# Mutating a minibinder against urease accessory protein UreF

The target is the urease accessory protein UreF from a Gammaproteobacteria bacterium.

Target sequence: MRTRRPSVSAAAEARLWQLISPAAPVGAFHYSQGLEAAVEHGWVDDAAGLQKWLHAHLGRVLVRVDLPLISRAMAAWNVRDTAGLLQWDALALACRETRELRDEQRQMGHALGRLARGLGDVYPGAELCYSVAFGVMAANRNIPDERALAGFGFAWCENQIVAAQKLLPIGQIAGQQMLGDLAARLDNLVGEALCCDDASIGLCIPHGSVASARHETQYSRLFRS

Starting binder sequence: MSNPFSSGALVRMRIKARQAHNAYLDKHGGYSEASRRFAQALEKMSEVKSEDEFDEILEKVFR

The two are predicted to dock like this:
């Protein structure tokens, strides 16, 4: 079997792996993004429930908010449009409906910003929420949009599964099967996120945090799609 | 048909609508009512002629 030259260098790929690594000092596994509340309320109580939770958040929140905003943050930072970057940051934060969710984004963003500065990155003077901070760091490393978004989505899924395994008796193999299933969807999800226009980011009817929406949003079609 | 707002203005209006929704939710609770008011604000967004007019709409919708 003949090997092919990679289309992207190993060093460029490793810089992405560094940003999404569980070893990165951002503590992402401490921030459940509503999963802990969902487990507490009995909405997620096993592997099947976790899979439904992950699919719902991936298709509604990640694809419609975080991934498009990472792309916008990368574009703005590549041309040092700081005003545009901060506007996208304000939108990212505003899409977190609860104070707890906003605090999570700020705390992870602060940690990622400290890492960026510690690594010698040129970085904005403002504190950014996590997804926008990730976009700045990806842009600094010349990571292509598609790969940055895919890496973020994969890391998000992994962090959610790890968080769920601390709360529920979900085995390692079941977790890896879920991760593989979600990874198989990443190309389509990233494509959808890249096609999201500026006018539609964060415009969907608020569902509340996914954790709280199940009771109050049964009068809507949000979780029946 | 084009709208009267730049892409940046539409983003600003969306931020303000989300912030008003979040403040209402923080103060009153009730995701269903907050969602209904947000949907009402979005319907009005296509009817306003300026960002200042939209600010006034948000104050009325989320009072």
């Amino acid at each position: 079997m003949r090997t092919r030259r990679p289309s992207v260098s190993a060093a460029a790929e490793a810089r992405l792996w560094q940003l999404i690594s569980p070893a990165a000092p951002v503590g992402a596994f401490h921030y459940s993004q509503g999963l802990e509340a969902a487990v507490e309320h009995g909405w997620v109580d096993d592997a099947a429930g976790l899979q439904k939770w992950l699919h719902a958040h991936l298709g509604r929140v990640l694809v419609r908010v975080d991934l498009p905003l990472i792309s916008r943050a990368m574009a703005a930072w590549n041309v040092r449009d700081t005003a545009g970057l901060l506007q996208w940051d304000a939108l990212a934060l505003a899409c977190r409906e609860t104070r707890e969710l906003r605090d999570e984004q700020r705390q992870m963003g602060h940690a990622l910003g400290r890492l960026a500065r510690g690594l010698g990155d040129v970085y904005p003077g403002a504190e950014l929420c996590y997804s926008v901070a990730f976009g700045v760091m990806a842009a600094n490393r010349n990571i292509p949009d598609e790969r940055a978004l895919a890496g973020f989505g994969f890391a998000w899924c992994e962090n959610q599964i790890v968080a769920a395994q601390k709360l529920l008796p979900i085995g390692q193999i079941a977790g890896q099967q879920m991760l593989g299933d979600l990874a198989a969807r990443l190309d389509n999800l990233v494509g959808e996120a890249l096609c999201c226009d500026d006018a539609s980011i964060g415009l969907c009817i608020p569902h509340g945090s996914v954790a709280s929406a199940r009771h109050e949003t049964q009068y809507s079609r949000l979780f029946r799609s | 048909m084009s709208n009267p707002f730049s892409s940046g203005a539409l983003v600003r209006m969306r931020i303000k609508a989300r912030q008003a929704h979040n403040a209402y939710l923080d103060k009153h609770g009730g995701y269903s009512e907050a969602s209904r008011r947000f949907a009402q604000a979005l319907e009005k967004m296509s009817e306003v002629k300026s960002e200042d007019e939209f600010d006034e709409i948000l104050e009325k919708v989320f009072r």

All structures and binding effects described here come from computation rather than measurement.

## 1. Ile15Tyr, Asn22Gln, Leu25Ile and Asp26Val

With these four mutations in the binder's first helix, predicted binding drops sharply from the baseline (the best design so far, here the starting one). The candidate cannot be placed reliably on the target.

In the baseline, Ile15 rests against target Gln87, Ala90 and Leu91, where a bulky tyrosine may not fit. Binder Asn22 hydrogen-bonds to the target's Ala94 backbone and, like Leu25, lies against target Glu97. Binder Asp26 forms a salt bridge with target Arg102, which valine cannot do. Any of these changes could be responsible.

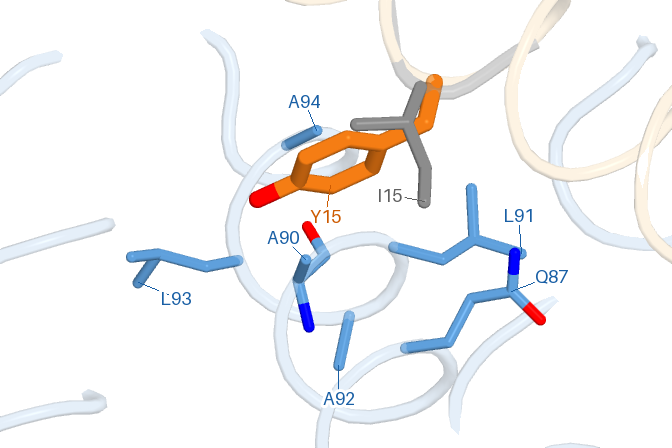
Ile15Tyr, overlaid on the earlier pose near target Gln87, Ala90 and Leu91, with the old side chain gray, the new one orange and target residues blue. The close-ups each come from a single predicted structure, whose polar contacts are dashed; some don't hold up in repeat predictions, and the text doesn't count them.

## 2. Gly8Ala and Arg18Val

The affinity expected from these first-helix mutations trails the baseline's by a wide margin, and no dependable pose emerges.

Binder Gly8 hydrogen-bonds to target Gln87 through its backbone, which alanine could in principle still do. Binder Arg18 lies across target Ala94 and Cys95 and hydrogen-bonds to the backbone of loop residues Gly202 and Cys204. Short, branched valine may be unable to span this gap.

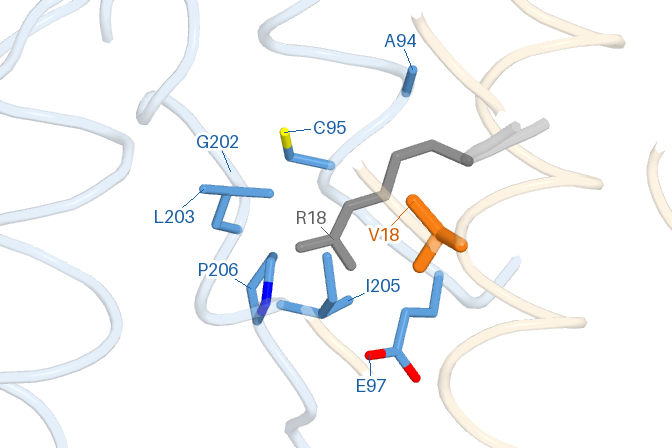
Arg18Val near target Ala94, Cys95 and Gly202.

## 3. Arg14Met and Leu25Ile

This pair of first-helix mutations probably makes a worse binder, according to the prediction.

Binder Arg14 sits against target Leu91 and Ala199 and hydrogen-bonds to the backbone of Asp198, Ala199 and Ile201. Methionine gives up all of this and leans on target Leu203. Binder Ile25 only grazes target Glu97 and Thr98, while binder Arg18 and Tyr31 lose target Cys95 and Gly208, respectively. The interface appears to loosen in several places.

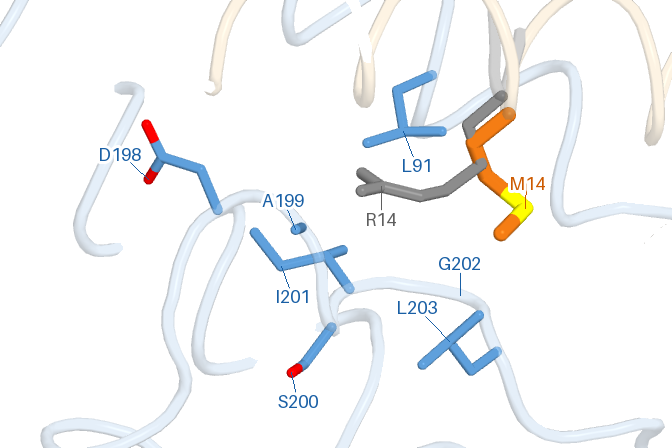
Arg14Met near target Leu91, Asp198, Ala199 and Leu203.

## 4. Arg14Gln, His21Met, Phe38Ile and Glu43Leu

For binding to the target, this combination is computed to be harmful.

On the first helix, Gln14 keeps target Leu91 and the bond to the Ile201 backbone but loses Asp198 and Ala199. Binder Met21 keeps target Glu97 but loses Pro206. On the second helix, Ile38 gives up the phenylalanine's packing against target Ile205 and Pro206, and position 43 stays out of contact. Binder Tyr31 finds new partners in target Glu97, Ser209 and Val210, apparently too little compensation.

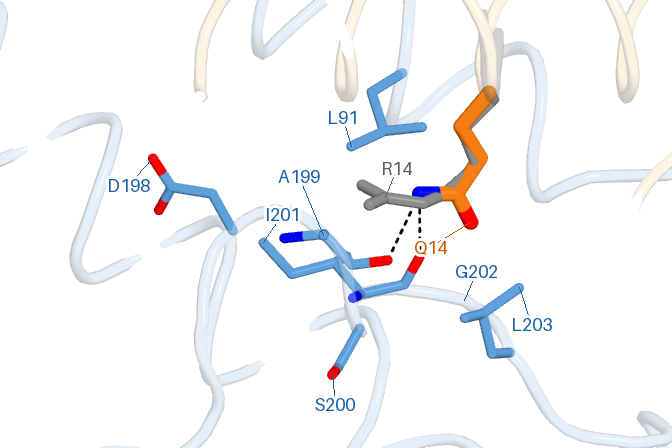
Arg14Gln near target Leu91, Ala199 and Ile201.

## 5. Val11Ser and Phe38Ile

Given these two mutations, modelled binding falls steeply, and the candidate's position on the target becomes uncertain.

Val11, on the binder's first helix, nestles against target Gln87 and Trp88. Small, polar serine is a poor match for a tryptophan ring, and isoleucine at binder position 38 has already failed to hold a contact in candidate 4. Weakening nonpolar packing on both helices plausibly explains the result.

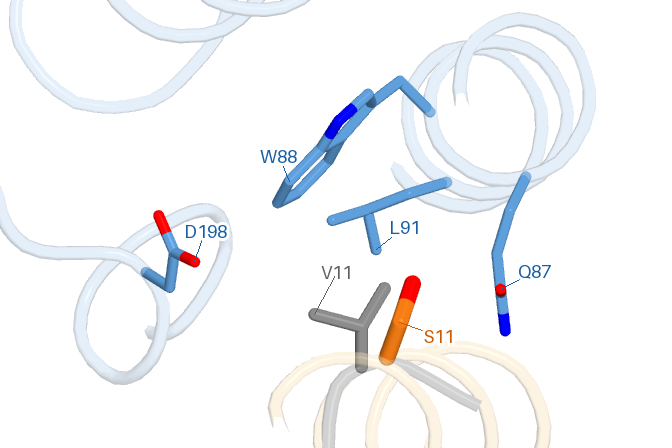
Val11Ser near target Gln87, Trp88 and Leu91.

## 6. Leu25Lys and Asp26Tyr

The predicted affinity conferred by these neighboring mutations is far below the baseline's, with no trustworthy pose.

Both lie late in the binder's first helix. Lysine might seem a natural partner for target Glu97, but it replaces a leucine already packed there, and tyrosine removes the charge that pairs with target Arg102. Without a pose, their effects cannot be separated.

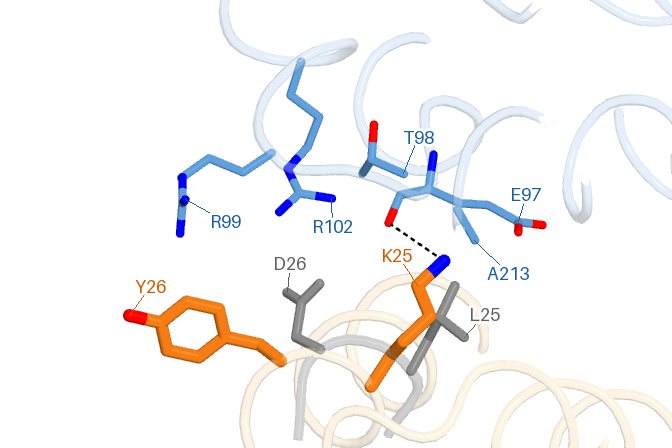
Leu25Lys and Asp26Tyr near target Glu97 and Arg102.

## 7. Val11Leu, Tyr31Gln, Ser35Val and Phe38Arg

The prediction marks this candidate as probably a much worse binder, and gives it no reliable placement.

The second helix loses its aromatic contacts: Tyr31 lies against target Gly208 and Glu216 and hydrogen-bonds to Ser212, while Phe38 covers target Ile205 and Pro206. Arginine brings a charge to that nonpolar patch. Binder Ser35 has little contact to lose, but Leu11 might crowd target Trp88.

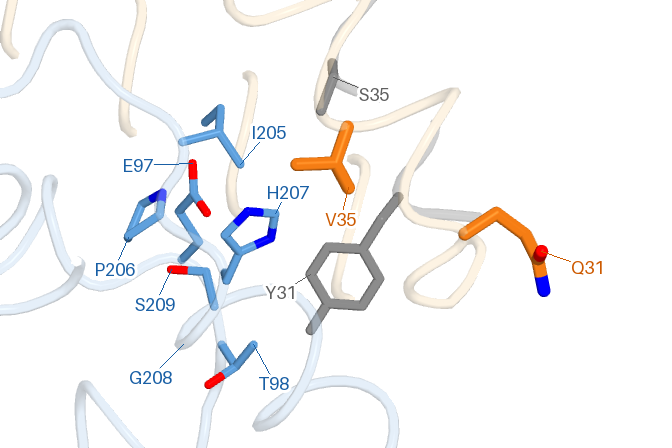
Tyr31Gln and Ser35Val near target Ile205, Pro206 and Gly208.

## 8. Ser7Arg, Gly8Ser, Ser32Glu and Leu42Lys

These four mutations are predicted to benefit binding, and all carry forward into a new baseline.

Early in the first helix, Ser7 only brushes target Asp198, whereas the longer, positive arginine forms a salt bridge with it. Binder Ser8 keeps the backbone bond to target Gln87 and adds hydrogen bonding through its side chain. On the second helix, Lys42 settles against target Leu203, presumably using its hydrocarbon stem, while Glu32 stays peripheral, just reaching target Arg214.

Elsewhere, binder Arg14 loses target Leu91, and binder Tyr31 trades target Gly208 for Arg214. The added polar contacts are a plausible source of the gain, though no mutation is tested alone.

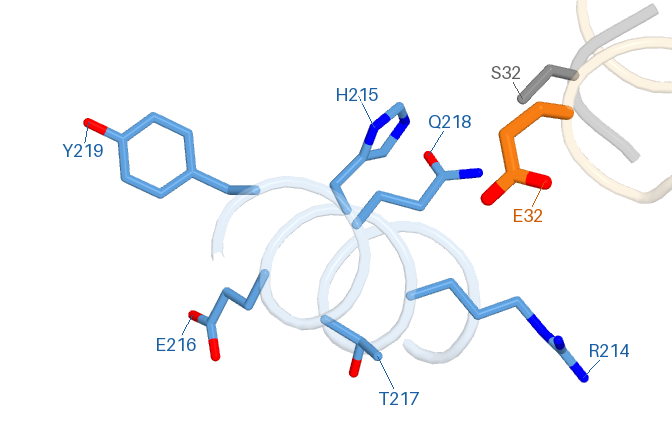
Ser32Glu near target Arg214, Glu216 and Thr217.

## 9. Arg14Leu and Arg18His

With this first-helix pair, computed binding rises, and the candidate becomes the baseline.

Both arginines give up their hydrogen bonds to the target backbone. Binder Leu14 instead packs against target Leu91 and Ala199, and His18 against target Ala94, Cys95 and Gly202. Binder Arg7 gains packing on target Trp88 and Asp198, and Lys42 now hydrogen-bonds to the target's Ala199 backbone, although Tyr31 loses target Arg214.

Burying a charge is costly, so snug neutral side chains may suit this largely nonpolar surface. Removing charge is no guarantee, however: Met14, Gln14 and Val18 all belong to poorer candidates. Shape and accompanying mutations probably matter too.

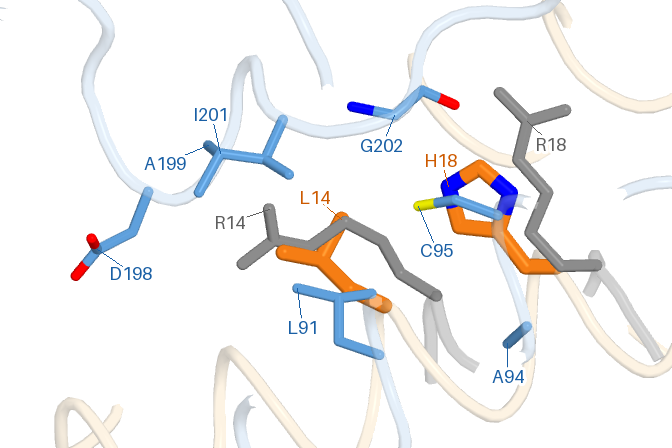
Arg18His and Arg14Leu near target Leu91, Ala94, Cys95, Ala199 and Gly202.

## 10. Arg7Trp and Tyr31Glu

The modelled affinity of this candidate falls well short of the baseline's.

Binder Trp7 still touches target Trp88 and Asp198 and removes a positive charge from beside target Arg72, but it cannot form the salt bridge. Binder Glu31 abandons the tyrosine's current partners, target Ser209 and Val210, and scarcely reaches His207. The binder shifts, with Leu14 meeting target Leu203 and Lys42 losing its backbone bond, which suggests that positions 7 and 31 help hold it in place.

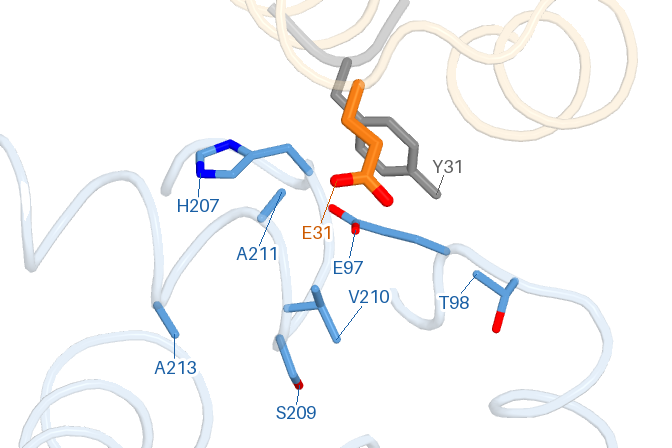
Tyr31Glu near target His207, Ser209 and Val210.

## 11. Arg12Gln, Ile15Thr, Tyr31Phe and Ser35Leu

By prediction, these mutations probably yield a far weaker binder.

The contacts do little to explain it. On the first helix, Gln12 remains marginal and Thr15 keeps target Ala90 and Leu91. On the second, Phe31 keeps target Ser209 and Val210 and adds Glu97, while Leu35 skims target Pro206. One possibility is that threonine's hydroxyl is poorly accommodated on the nonpolar patch that isoleucine covers.

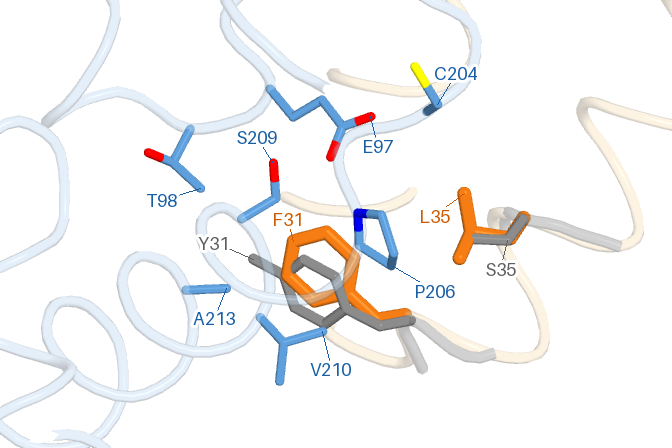
Tyr31Phe and Ser35Leu near target Glu97, Pro206, Ser209 and Val210.

## 12. Arg7Ala, Arg12Tyr, Leu25Phe and Tyr31Trp

This set is expected to harm binding severely, and it leaves the pose unresolved.

Alanine at binder position 7 can neither pair with target Asp198 nor offer arginine's long surface to Trp88. Larger rings at binder positions 25 and 31 may crowd target Glu97, Ser209 and Val210. Binder Arg12 makes only a glancing contact with target Gln87, so its role is unclear.

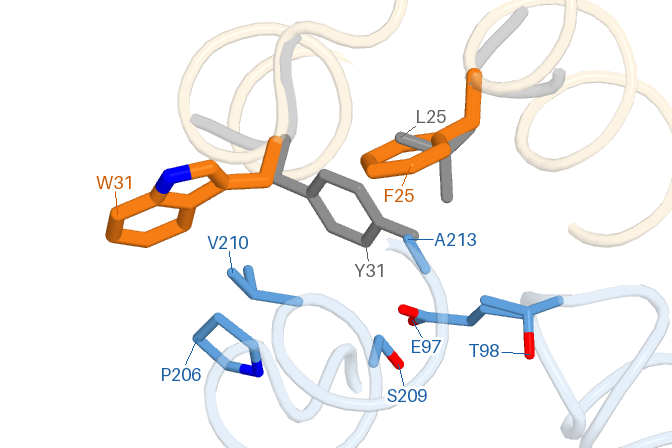
Tyr31Trp and Leu25Phe, overlaid on the earlier pose near target Glu97, Ser209 and Val210.

## 13. Ser8Lys, Val11Ile, Leu14Trp and Phe38Val

Predicted binding to the target drops markedly with these four mutations.

Binder Lys8 retains only the backbone bond to target Gln87. Though larger than the residues they replace, binder Ile11 and Trp14 both lose target Leu91, so extra bulk does not seem to improve the fit. Binder Val38 no longer reaches target Leu203, and Lys42 loses its backbone bond. A restored salt bridge from binder Asp26 to target Arg102 and a hydrogen bond from binder Tyr31 to target Glu97 do not rescue the candidate.

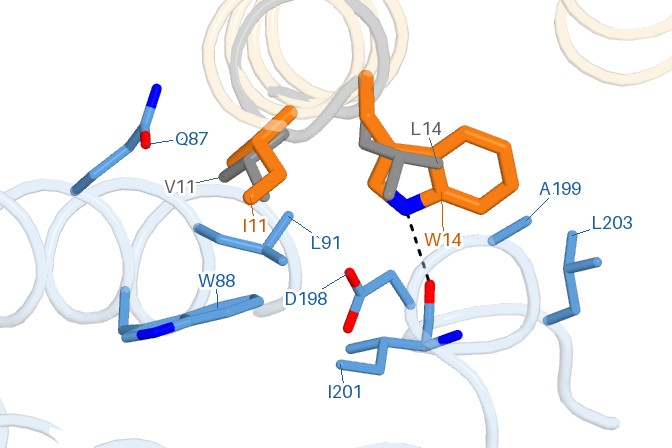
Leu14Trp and Val11Ile near target Gln87, Trp88, Leu91 and Ala199.

## 14. Gln40Glu and Glu59Lys

The computed affinity with these mutations roughly equals that of the baseline, which is retained.

Position 40 lies on the binder's second helix and position 59 on its third. Neither has a lasting contact with the target before or after, which probably explains why changing their charges matters so little.

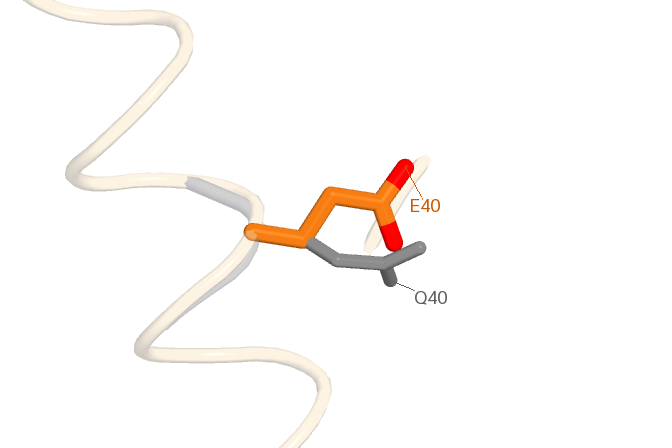
Gln40Glu, with the old binder overlaid on the new pose and no target residue close enough to draw.

## 15. Arg7Glu and Gln19Met

This first-helix pair is predicted to give what is probably a much poorer binder.

Glutamate at binder position 7 puts a negative charge beside target Asp198, replacing attraction with likely repulsion. Packing on target Trp88 disappears, as does the backbone bond made by binder Lys42. Binder position 19 hardly touches target Ala94 in either form, making the charge reversal the likelier cause.

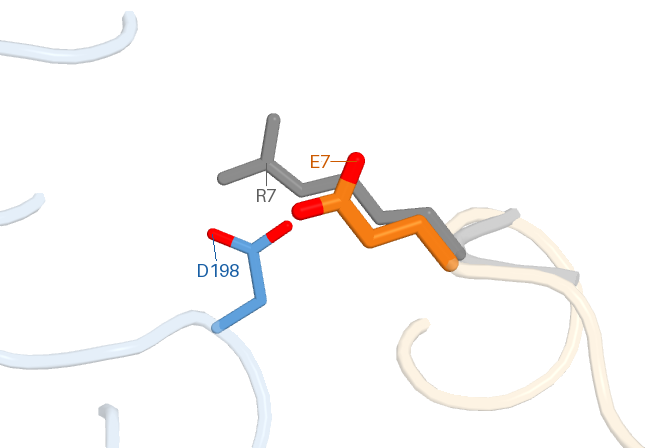
Arg7Glu near target Asp198, with the old binder overlaid on the new pose.

## 16. Arg7Lys and Tyr31Phe

For modelled binding, these conservative mutations are detrimental.

Binder Lys7 preserves the salt bridge with target Asp198 but lacks arginine's packing against that residue and Trp88. Binder Phe31 moves from target Ser209 and Val210 to Glu97. The loss is milder than in the other candidates that replace Arg7, consistent with the positive charge being useful, although their accompanying mutations differ.

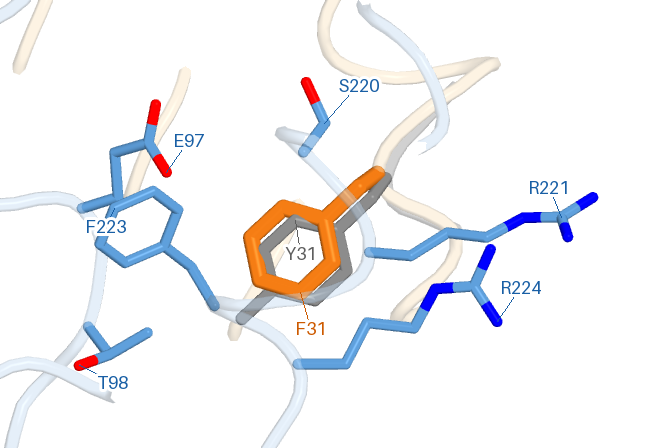
Tyr31Phe near target Glu97 and Thr98, with the old binder overlaid on the new pose.

## 17. Arg7Ser, Met13Lys, Leu14Gln and His21Ile

Given these first-helix mutations, expected binding falls a long way, and no convincing pose is found.

Binder Ser7 forfeits the salt bridge with target Asp198, and Gln14 brings a polar amide to the site where leucine meets target Leu91 and Ala199. Binder His21 rests on target Glu97, while Met13 has no stable partner. The changes at 7 and 14 are plausible causes, but neither is isolated.

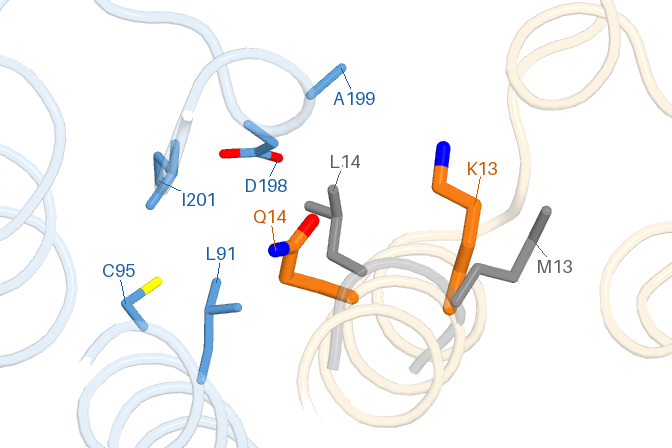
Leu14Gln and Met13Lys, overlaid on the earlier pose near target Leu91 and Ala199.

## The final design and what the target favors

The best design is candidate 9, which carries Ser7Arg, Gly8Ser, Arg14Leu, Arg18His, Ser32Glu and Leu42Lys. It is predicted to bind far better than the starting design, and its interface is modelled with confidence.

Final binder sequence: MSNPFSRSALVRMLIKAHQAHNAYLDKHGGYEEASRRFAQAKEKMSEVKSEDEFDEILEKVFR

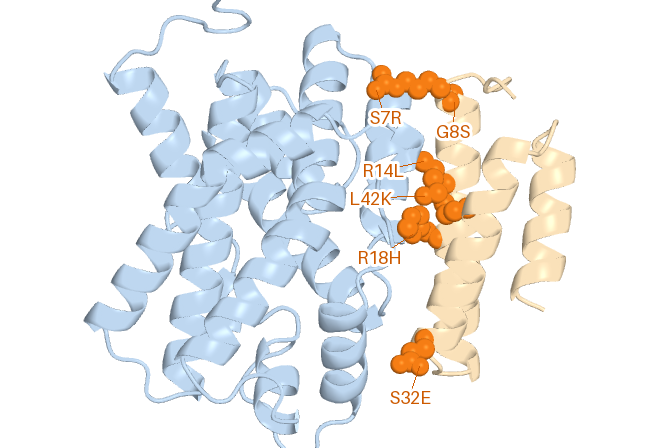
The final complex, with the target pale blue, the binder pale orange and the side chains that differ from the start as orange spheres.

Because every candidate combines mutations, preferences at single positions remain inferences. The predictions favor a first helix that begins with polar contacts: Arg7 pairing with target Asp198 and lying against Trp88, despite the nearby positive Arg72, and Ser8 hydrogen-bonding to target Gln87. Next come moderately sized nonpolar residues, Val11, Leu14 and Ile15, gathered around target Leu91, followed by His18 against target Ala94, Cys95 and Gly202. Binder Asn22 bonds to the target's Ala94 backbone and joins His21 and Leu25 around target Glu97.

On the second helix, the predictions favor aromatic Tyr31 against target Ser209 and Val210, Phe38 against target Leu203, and a long Lys42 that reaches the target's Ala199 backbone.

They argue against removing or reversing the positive charge at binder position 7, placing small polar residues at 11 or 15, putting bulky rings at 14 or 15, and giving up the aromatic side chains at 31 or 38.